# Shaping a minibinder against a Shroom3-like protein

A tryptophan sits on the last strand of our target, a lophotrochozoan Shroom3-like protein, represented here by what may be a single domain. We follow an 89-residue minibinder through swaps chosen by a script. Nothing is measured: the complexes are predicted, and effects on binding are computed from their interfaces.

Target: MTEGSRRLEVRALEVVLKGGSPWGFSLKGGAEIRSALTVSKVEPDGKANGLLEAGDILLSINDVHCRSRAEAIQLVKSAFNTLTLTVWR

Starting binder: SPEEEEAFRRLRRQIWRYMMGLFERSRTARALAAAGSGEARRRLAAYRGSYEESIELIHRHLVRRHLNGEEEEEEEDEAAADDAAASSQ

Backbone model:
């Protein structure tokens, strides 16, 4: 039972990761290549497992708007023990 | 189809409303609006433009995903978001 309009339903979620690096997810896309910035992988043993999902569209990290993958990686790198992400799922 | 076109327009309105809300609440936008100088207005417009670009990229991504199905990602670069991704590979 698949609905076309259901496939277009999205919602913003706030995801909080704790415990410090490594967080256990990868990114792809980004404004550098005129694409949406998305979560590409979530490590099954990592802190992001069950919290982030592959395909999540990344909007912000620690309340900072990010469009580019390089910018997002820098924001993750500068986080301490808490990484708060807003994603569009 | 007409139903899909309406769904795409509804999706864009949803994304737009959410992203412009984030922009309007952001500390950066509020500070620039309060400053009121010609330079501050120019910077505010550019900052708003970054959110508008995100809206376009996200909408395009979601529409393409819907029309093409969840097609497998081909040759796009990935980068781990952790400190390991920031160090040499």
């Amino acid at each position: 039972m698949t609905e076309g309009s259901r496939r277009l339903e999205v919602r913003a979620l706030e995801v909080v990761l704790k415990g410090g690096s490594p967080w256990g997810f990868s990114l792809k896309g980004g404004a550098e290549i005129r694409s949406a910035l998305t979560v590409s992988k979530v490590e099954p043993d990592g802190k992001a497992n069950g919290l982030l999902e592959a395909g999540d569209i990344l909007l912000s990290i620690n309340d900072v708007h990010c469009r580019s993958r390089a910018e997002a990686i820098q924001l993750v790198k500068s986080a301490f023990n808490t990484l708060t992400l807003t994603v569009w799922r | 189809s007409p139903e899909e076109e309406e769904a795409f327009r509804r999706l864009r309105r949803q994304i737009w409303r959410y992203m412009m809300g984030l922009f309007e609440r952001s500390r950066t936008a509020r500070a620039l609006a309060a400053a009121g100088s010609g330079e501050a207005r120019r910077r505010l417009a550019a900052y708003r433009g970054s959110y508008e670009e995100s809206i376009e990229l996200i909408h395009r991504h979601l529409v393409r995903r819907h029309l093409n199905g969840e097609e497998e990602e081909e040759e796009e670069d990935e980068a781990a978001a952790d400190d390991a991704a920031a160090s040499s590979q």

The binder's first helix lies against target W88, L59 and L8, and its third against target I57, H65 and R67. An acidic binder loop pairs its backbone with target F25 and L27. Each trial is compared with the baseline, the best design so far, and swaps always name binder residues.

## Trial 1: H66→V + E73→W + E78→W

H66 rests on target G4 and L8, E73 has no steady partner, and E78 touches target S40 and salt-bridges target K41. Predicted affinity is lower, so the baseline stays.

None of the new side chains holds a contact, and the binder shifts, losing backbone hydrogen bonds. Tryptophan's bulk probably offers little without a surface to rest on.

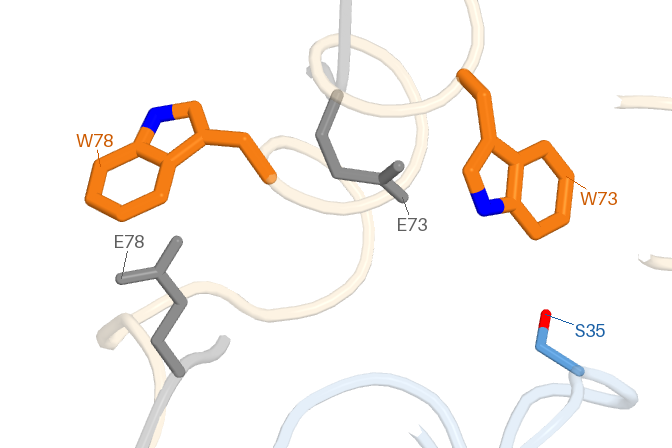
E78→W and E73→W near target S35, with the old binder laid onto the new pose; old side chains are gray, new ones orange and target residues blue. The close-ups each come from a single predicted structure, whose polar contacts are dashed; the description keeps to bonds found in a majority of the models.

## Trial 2: Y18→V + S50→E + S87→L

Y18 spans target A12, L59 and W88, S50 lies against target R67, and S87 is free. The combination is computed to be favorable and becomes the baseline.

V18 retains only target W88, L87 stays free, and binder R27 gains a salt bridge to target D63. E50 still touches target R67, whose positive charge may suit it, though no single swap can be credited.

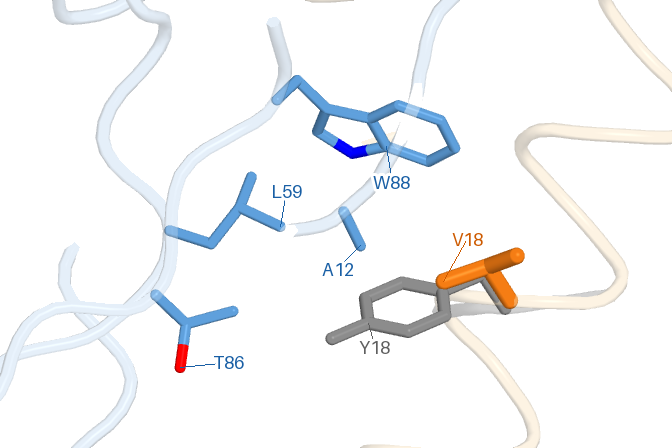
Y18→V beside target A12, L59, T86 and W88.

## Trial 3: V18→I + S54→G + R65→Y

V18 contacts target W88, S54 hydrogen-bonds to target H65, and R65 grazes target G55. The predicted effect is strongly negative, and the swaps are dropped.

The pose moves, with I18 still on target W88 and Y65 reaching target R7. Glycine gives up the hydrogen bond and tends to destabilize helices, making it a plausible culprit.

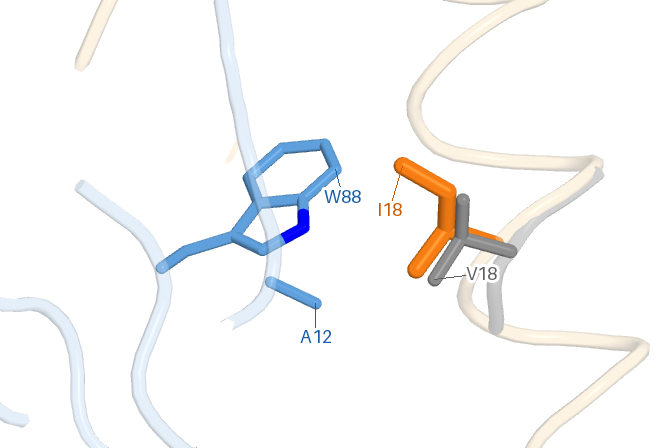
V18→I beside target A12 and W88.

## Trial 4: E72→S + A85→R + A86→M

None of these residues has a steady partner on the target. Predicted affinity is essentially unchanged, and the baseline stands.

The replacements find no partners either. The pose shifts and binder A79 loses its backbone bond to target L27, suggesting some tolerance in how the loop sits.

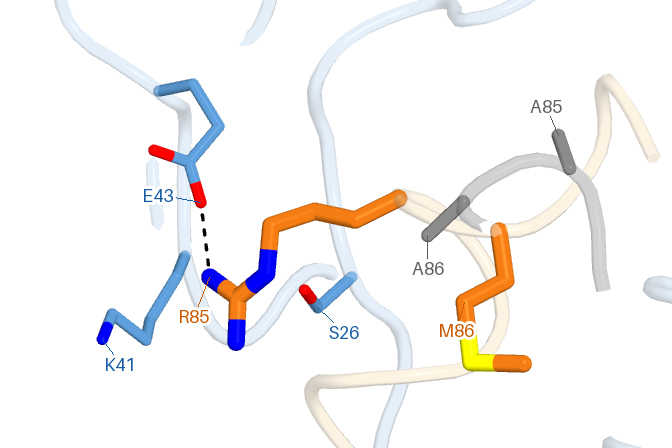
A85→R and A86→M near target S26, K41 and E43, with the old binder laid onto the new pose.

## Trial 5: V18→Y + A81→E

V18 sits on target W88, while A81 bonds backbone to backbone with target F25 and touches target F25 and L27. This pair is computed to be unfavorable and is discarded.

Y18 regains its original contacts, but E81 holds none, the binder shifts, and the R27 bridge to target D63 disappears. Glutamate may fit the nonpolar patch poorly, or the returning tyrosine may be responsible.

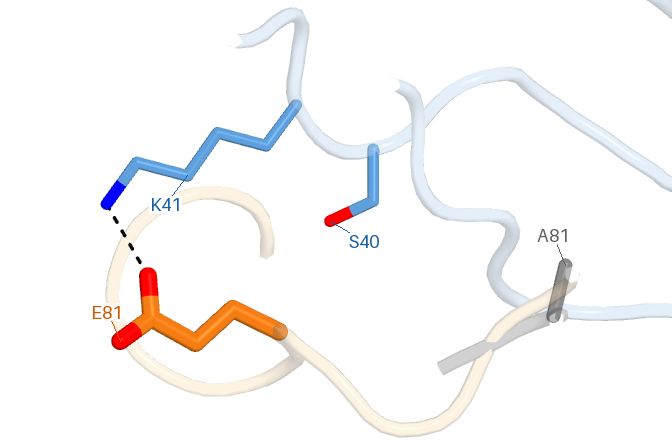
A81→E near target S40 and K41, with the old binder laid onto the new pose.

## Trial 6: I15→L + H66→Y + A84→E

I15 leans on target W88, H66 leans on target L8, and A84 is unengaged. Predicted affinity is higher, and all three swaps carry forward.

L15 and Y66 keep the same partners, while E84 brushes target I73 and K77. Binder L22 now reaches target L59. Leucine favors helices and tyrosine offers a broader ring, so better packing is a reasonable inference.

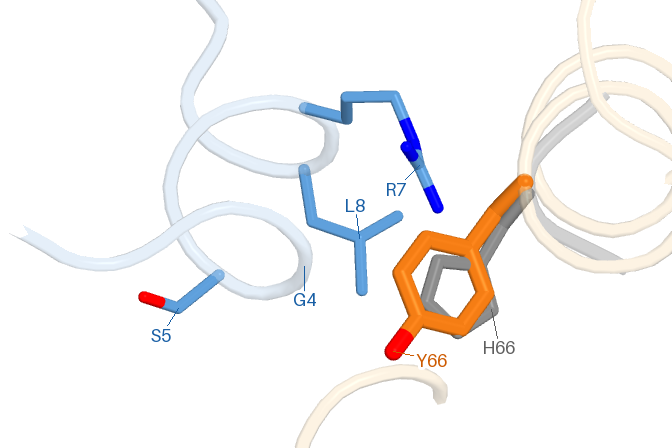
H66→Y beside target G4, S5, R7 and L8.

## Trial 7: S54→T + I58→T

S54 hydrogen-bonds to target H65, and I58 contacts target I57. The predicted effect is positive, giving a new baseline.

T54 keeps the bond and also presses against target H65, probably through its added methyl group. T58 touches target I57 and W88. Nearby, binder M19 reaches target W88 and binder Y47 reaches target H65, suggesting a snugger fit overall.

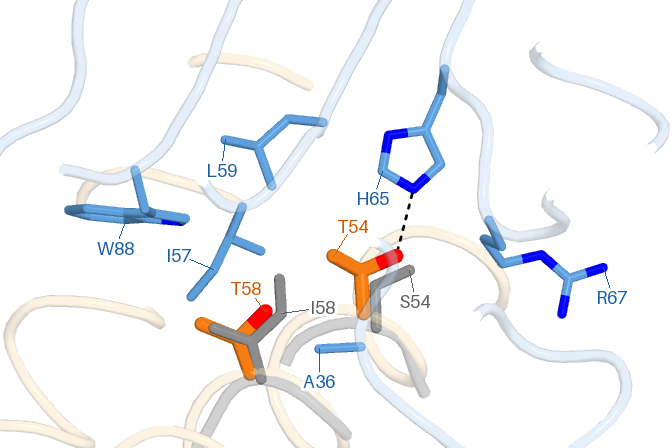
I58→T and S54→T among target A36, I57, L59, H65, R67 and W88.

## Trial 8: R27→K + E70→P + A85→L

R27 salt-bridges target D63, E70 salt-bridges target R7, and A85 is free. The set is computed to be about neutral and is not kept.

K27 only skims target D63, and P70 and L85 have no steady contacts. Both bridges go without evident cost, so neither appears essential.

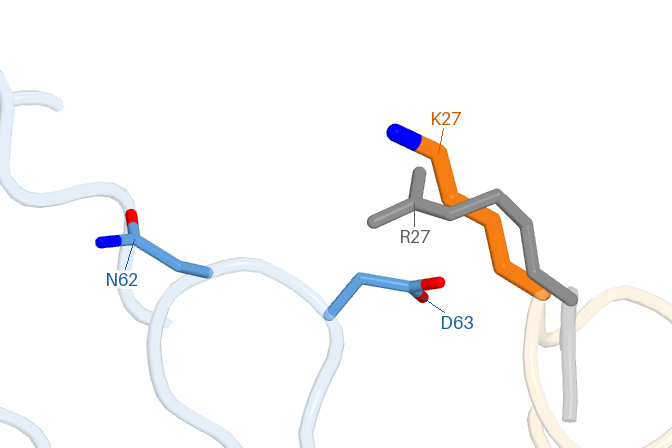
R27→K beside target N62 and D63.

## Trial 9: L15→E + D77→Y + A80→I

L15 rests on target W88, D77 makes a backbone hydrogen bond to target R69, and A80 lightly touches target F25, S26 and I73. Predicted affinity is much lower; the baseline holds.

Y77 and I80 lose touch with the target. E15 remains on target W88, where a charged group likely matches the aromatic surface poorly, although the loop swaps may share the blame.

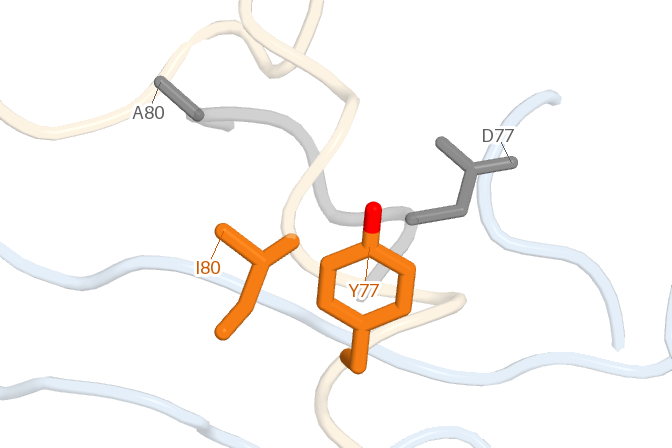
D77→Y and A80→I, with the old binder laid onto the new pose and no target residue close enough to draw.

## Trial 10: E3→L + L62→V + A81→D

E3 is free, L62 contacts target V10 and I57, and A81 pairs with the target F25 backbone while touching target F25, L27 and V76. The predicted effect is negligible, leaving the baseline in place.

L3 stays free, and V62 touches target L8 and V10. D81 lies on target P22 and W23 and hydrogen-bonds to the backbone of target W23 and G24. These substitute contacts, which E81 never made, may explain why this acid is tolerated.

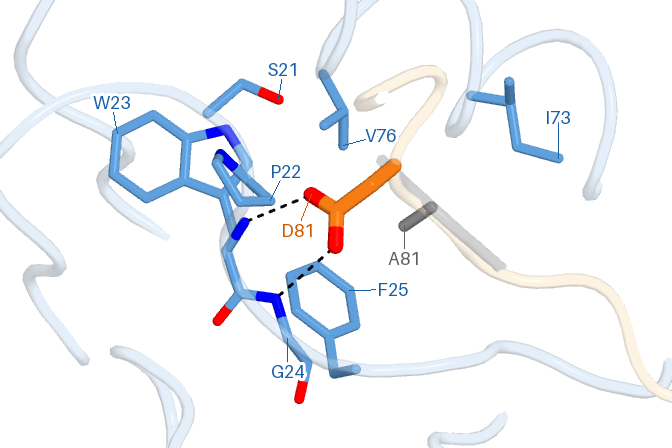
A81→D among target S21, P22, W23, G24, F25, I73 and V76.

## Trial 11: A7→M + M19→L

A7 grazes target L8, and M19 spans target L59 and W88. The pair is computed to be unfavorable and is set aside.

M7 settles on target L8, but L19 keeps only target L59. Binder T58 also leaves target W88, and binder Q14 loses its bond to the target V10 backbone. Flexible methionine may fit position 19 better than branched leucine.

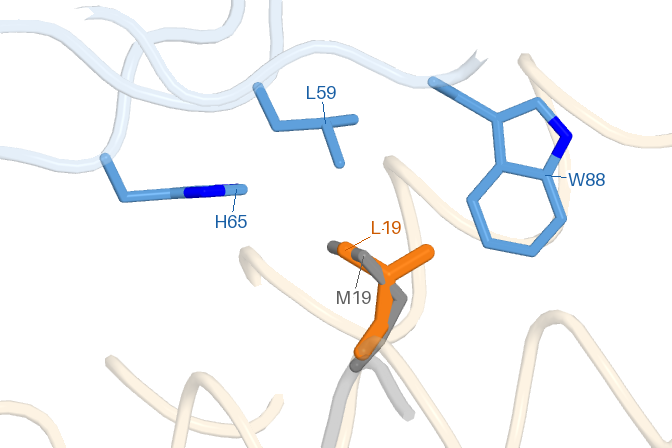
M19→L beside target L59, H65 and W88.

## Trial 12: M19→L + E50→S + T54→S

M19 contacts target L59 and W88. E50 touches target R67 and bonds through its backbone to target H65, which T54 both hydrogen-bonds and rests against. Predicted affinity is lower, so nothing carries forward.

L19 and S50 preserve their contacts, so lost reach to target W88 cannot be leucine's general problem. S54 keeps only the hydrogen bond, and binder R27 leaves target D63. Losing threonine's packing and glutamate's charge could both contribute.

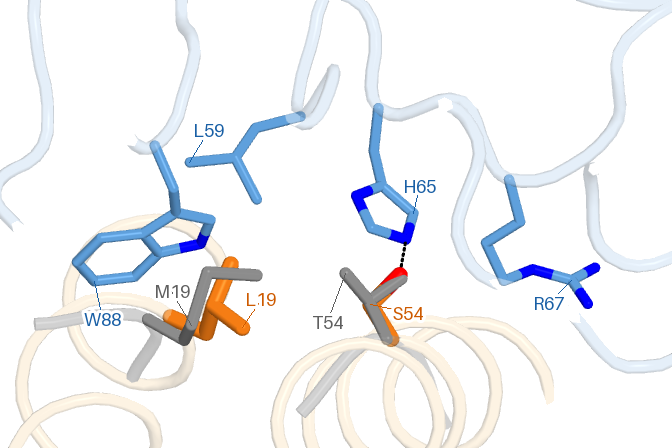
M19→L and T54→S near target L59, H65, R67 and W88.

## Trial 13: L11→I + E50→I + Y51→D

L11 skims target L8 and V10, E50 engages target H65 and R67, and Y51 lies on target H65. The swaps are computed to be highly unfavorable and are dropped.

I11 sits closer to its partners and D51 hydrogen-bonds to target H65, but I50 loses its backbone bond there. Binder M19 leaves target W88, and binder R27 leaves target D63. The new hydrogen bond may be poor compensation for an aromatic ring and the charge beside target R67.

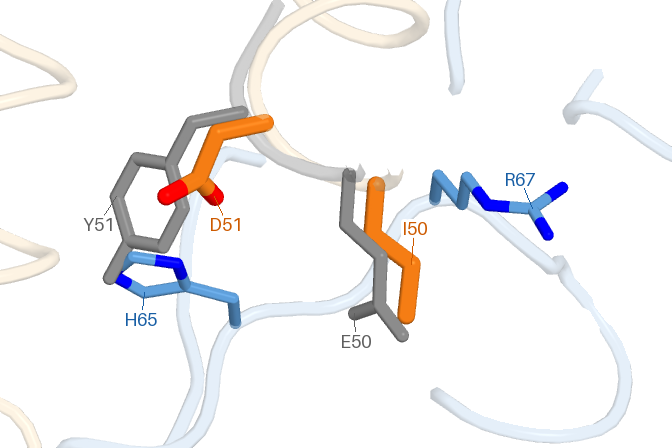
E50→I and Y51→D beside target H65 and R67.

## Trial 14: Y47→F + E50→R + D83→Y

Y47 touches target H65, E50 engages target H65 and R67, and D83 brushes target K77. Here the predicted effect is negative, and the baseline remains.

In a shifted pose, F47 loses contact and Y83 meets target R69. R50 salt-bridges target E71 but puts positive charge beside target R67, a likely source of repulsion.

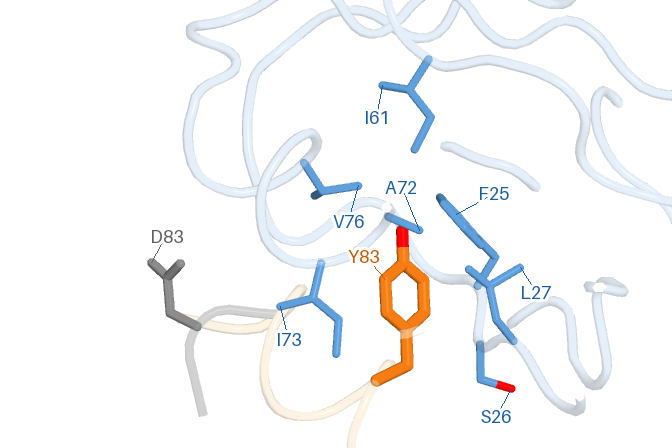
D83→Y near target F25, L27, I73 and V76, with the old binder laid onto the new pose.

## Trial 15: L15→T + E53→S

L15 rests on target W88, and E53 salt-bridges target R67. Predicted affinity is far lower, and neither swap is kept.

T15 still touches target W88, with less nonpolar surface to offer. S53 replaces the salt bridge with a hydrogen bond to target R67. Either change could account for the drop.

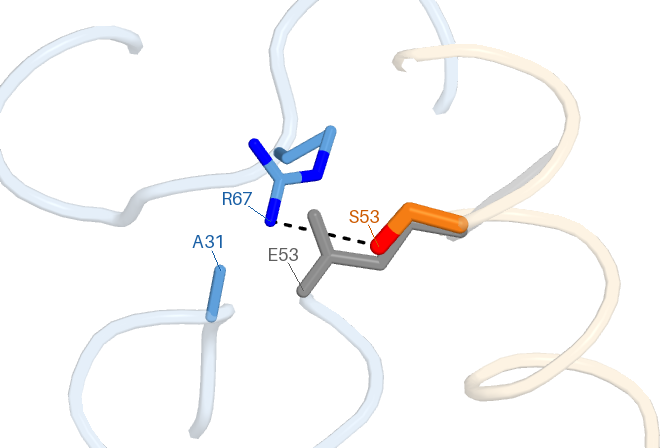
E53→S beside target A31 and R67.

## Trial 16: E50→L + L57→S + A86→S

E50 engages target H65 and R67, L57 covers target A31, R34 and S35, and A86 grazes target K77. The predicted effect is negative, so the baseline is retained.

L50 keeps only target R67, S57 just brushes target S35 and A36, and S86 is free. Serine seems too small to cover this loop, and the charge at position 50 is again missing.

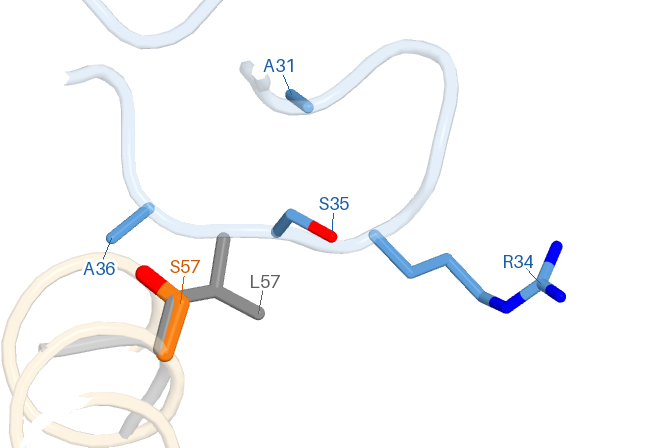
L57→S beside target A31, R34, S35 and A36.

## What this target wants

The best design comes from trial 7 and carries I15→L + Y18→V + S50→E + S54→T + I58→T + H66→Y + A84→E + S87→L. Its predicted affinity is much higher than the starting binder's, and its interface is modelled with confidence.

Final binder: SPEEEEAFRRLRRQLWRVMMGLFERSRTARALAAAGSGEARRRLAAYRGEYEETIELTHRHLVRRYLNGEEEEEEEDEAAADDEAALSQ

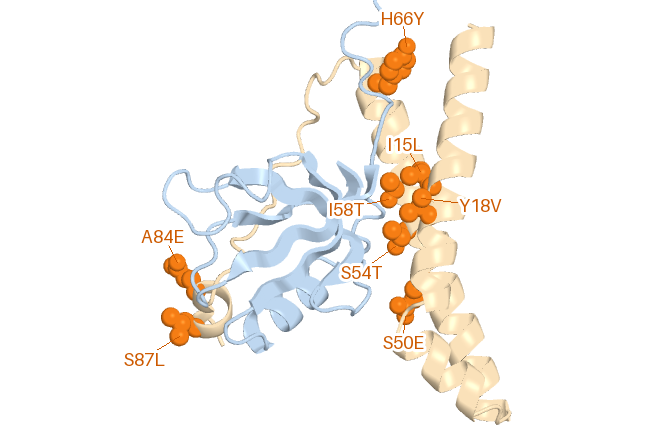
The final complex, with the target pale blue, the binder pale orange and side chains that differ from the start as orange spheres.

Because swaps came in groups, preferences at single positions remain inferences. Around target W88 and L59, the predictions favor nonpolar binder residues L15, V18 and M19, with T58 alongside. At target H65 they favor the binder's aromatic Y47 and Y51, plus T54, which combines a hydrogen bond with packing. Target R67 appears to want acidic neighbors, binder E50 and E53. Binder L57 covers the loop around target R34, Y66 rests on target L8, and small A79 and A81 pair their backbones with target L27 and F25.

The predictions argue against polar residues at binder position 15, leucine at 19, glycine at 54, serine at 57, removing the acids at 50 and 53, and bulky replacements at loop positions 77, 78 and 80.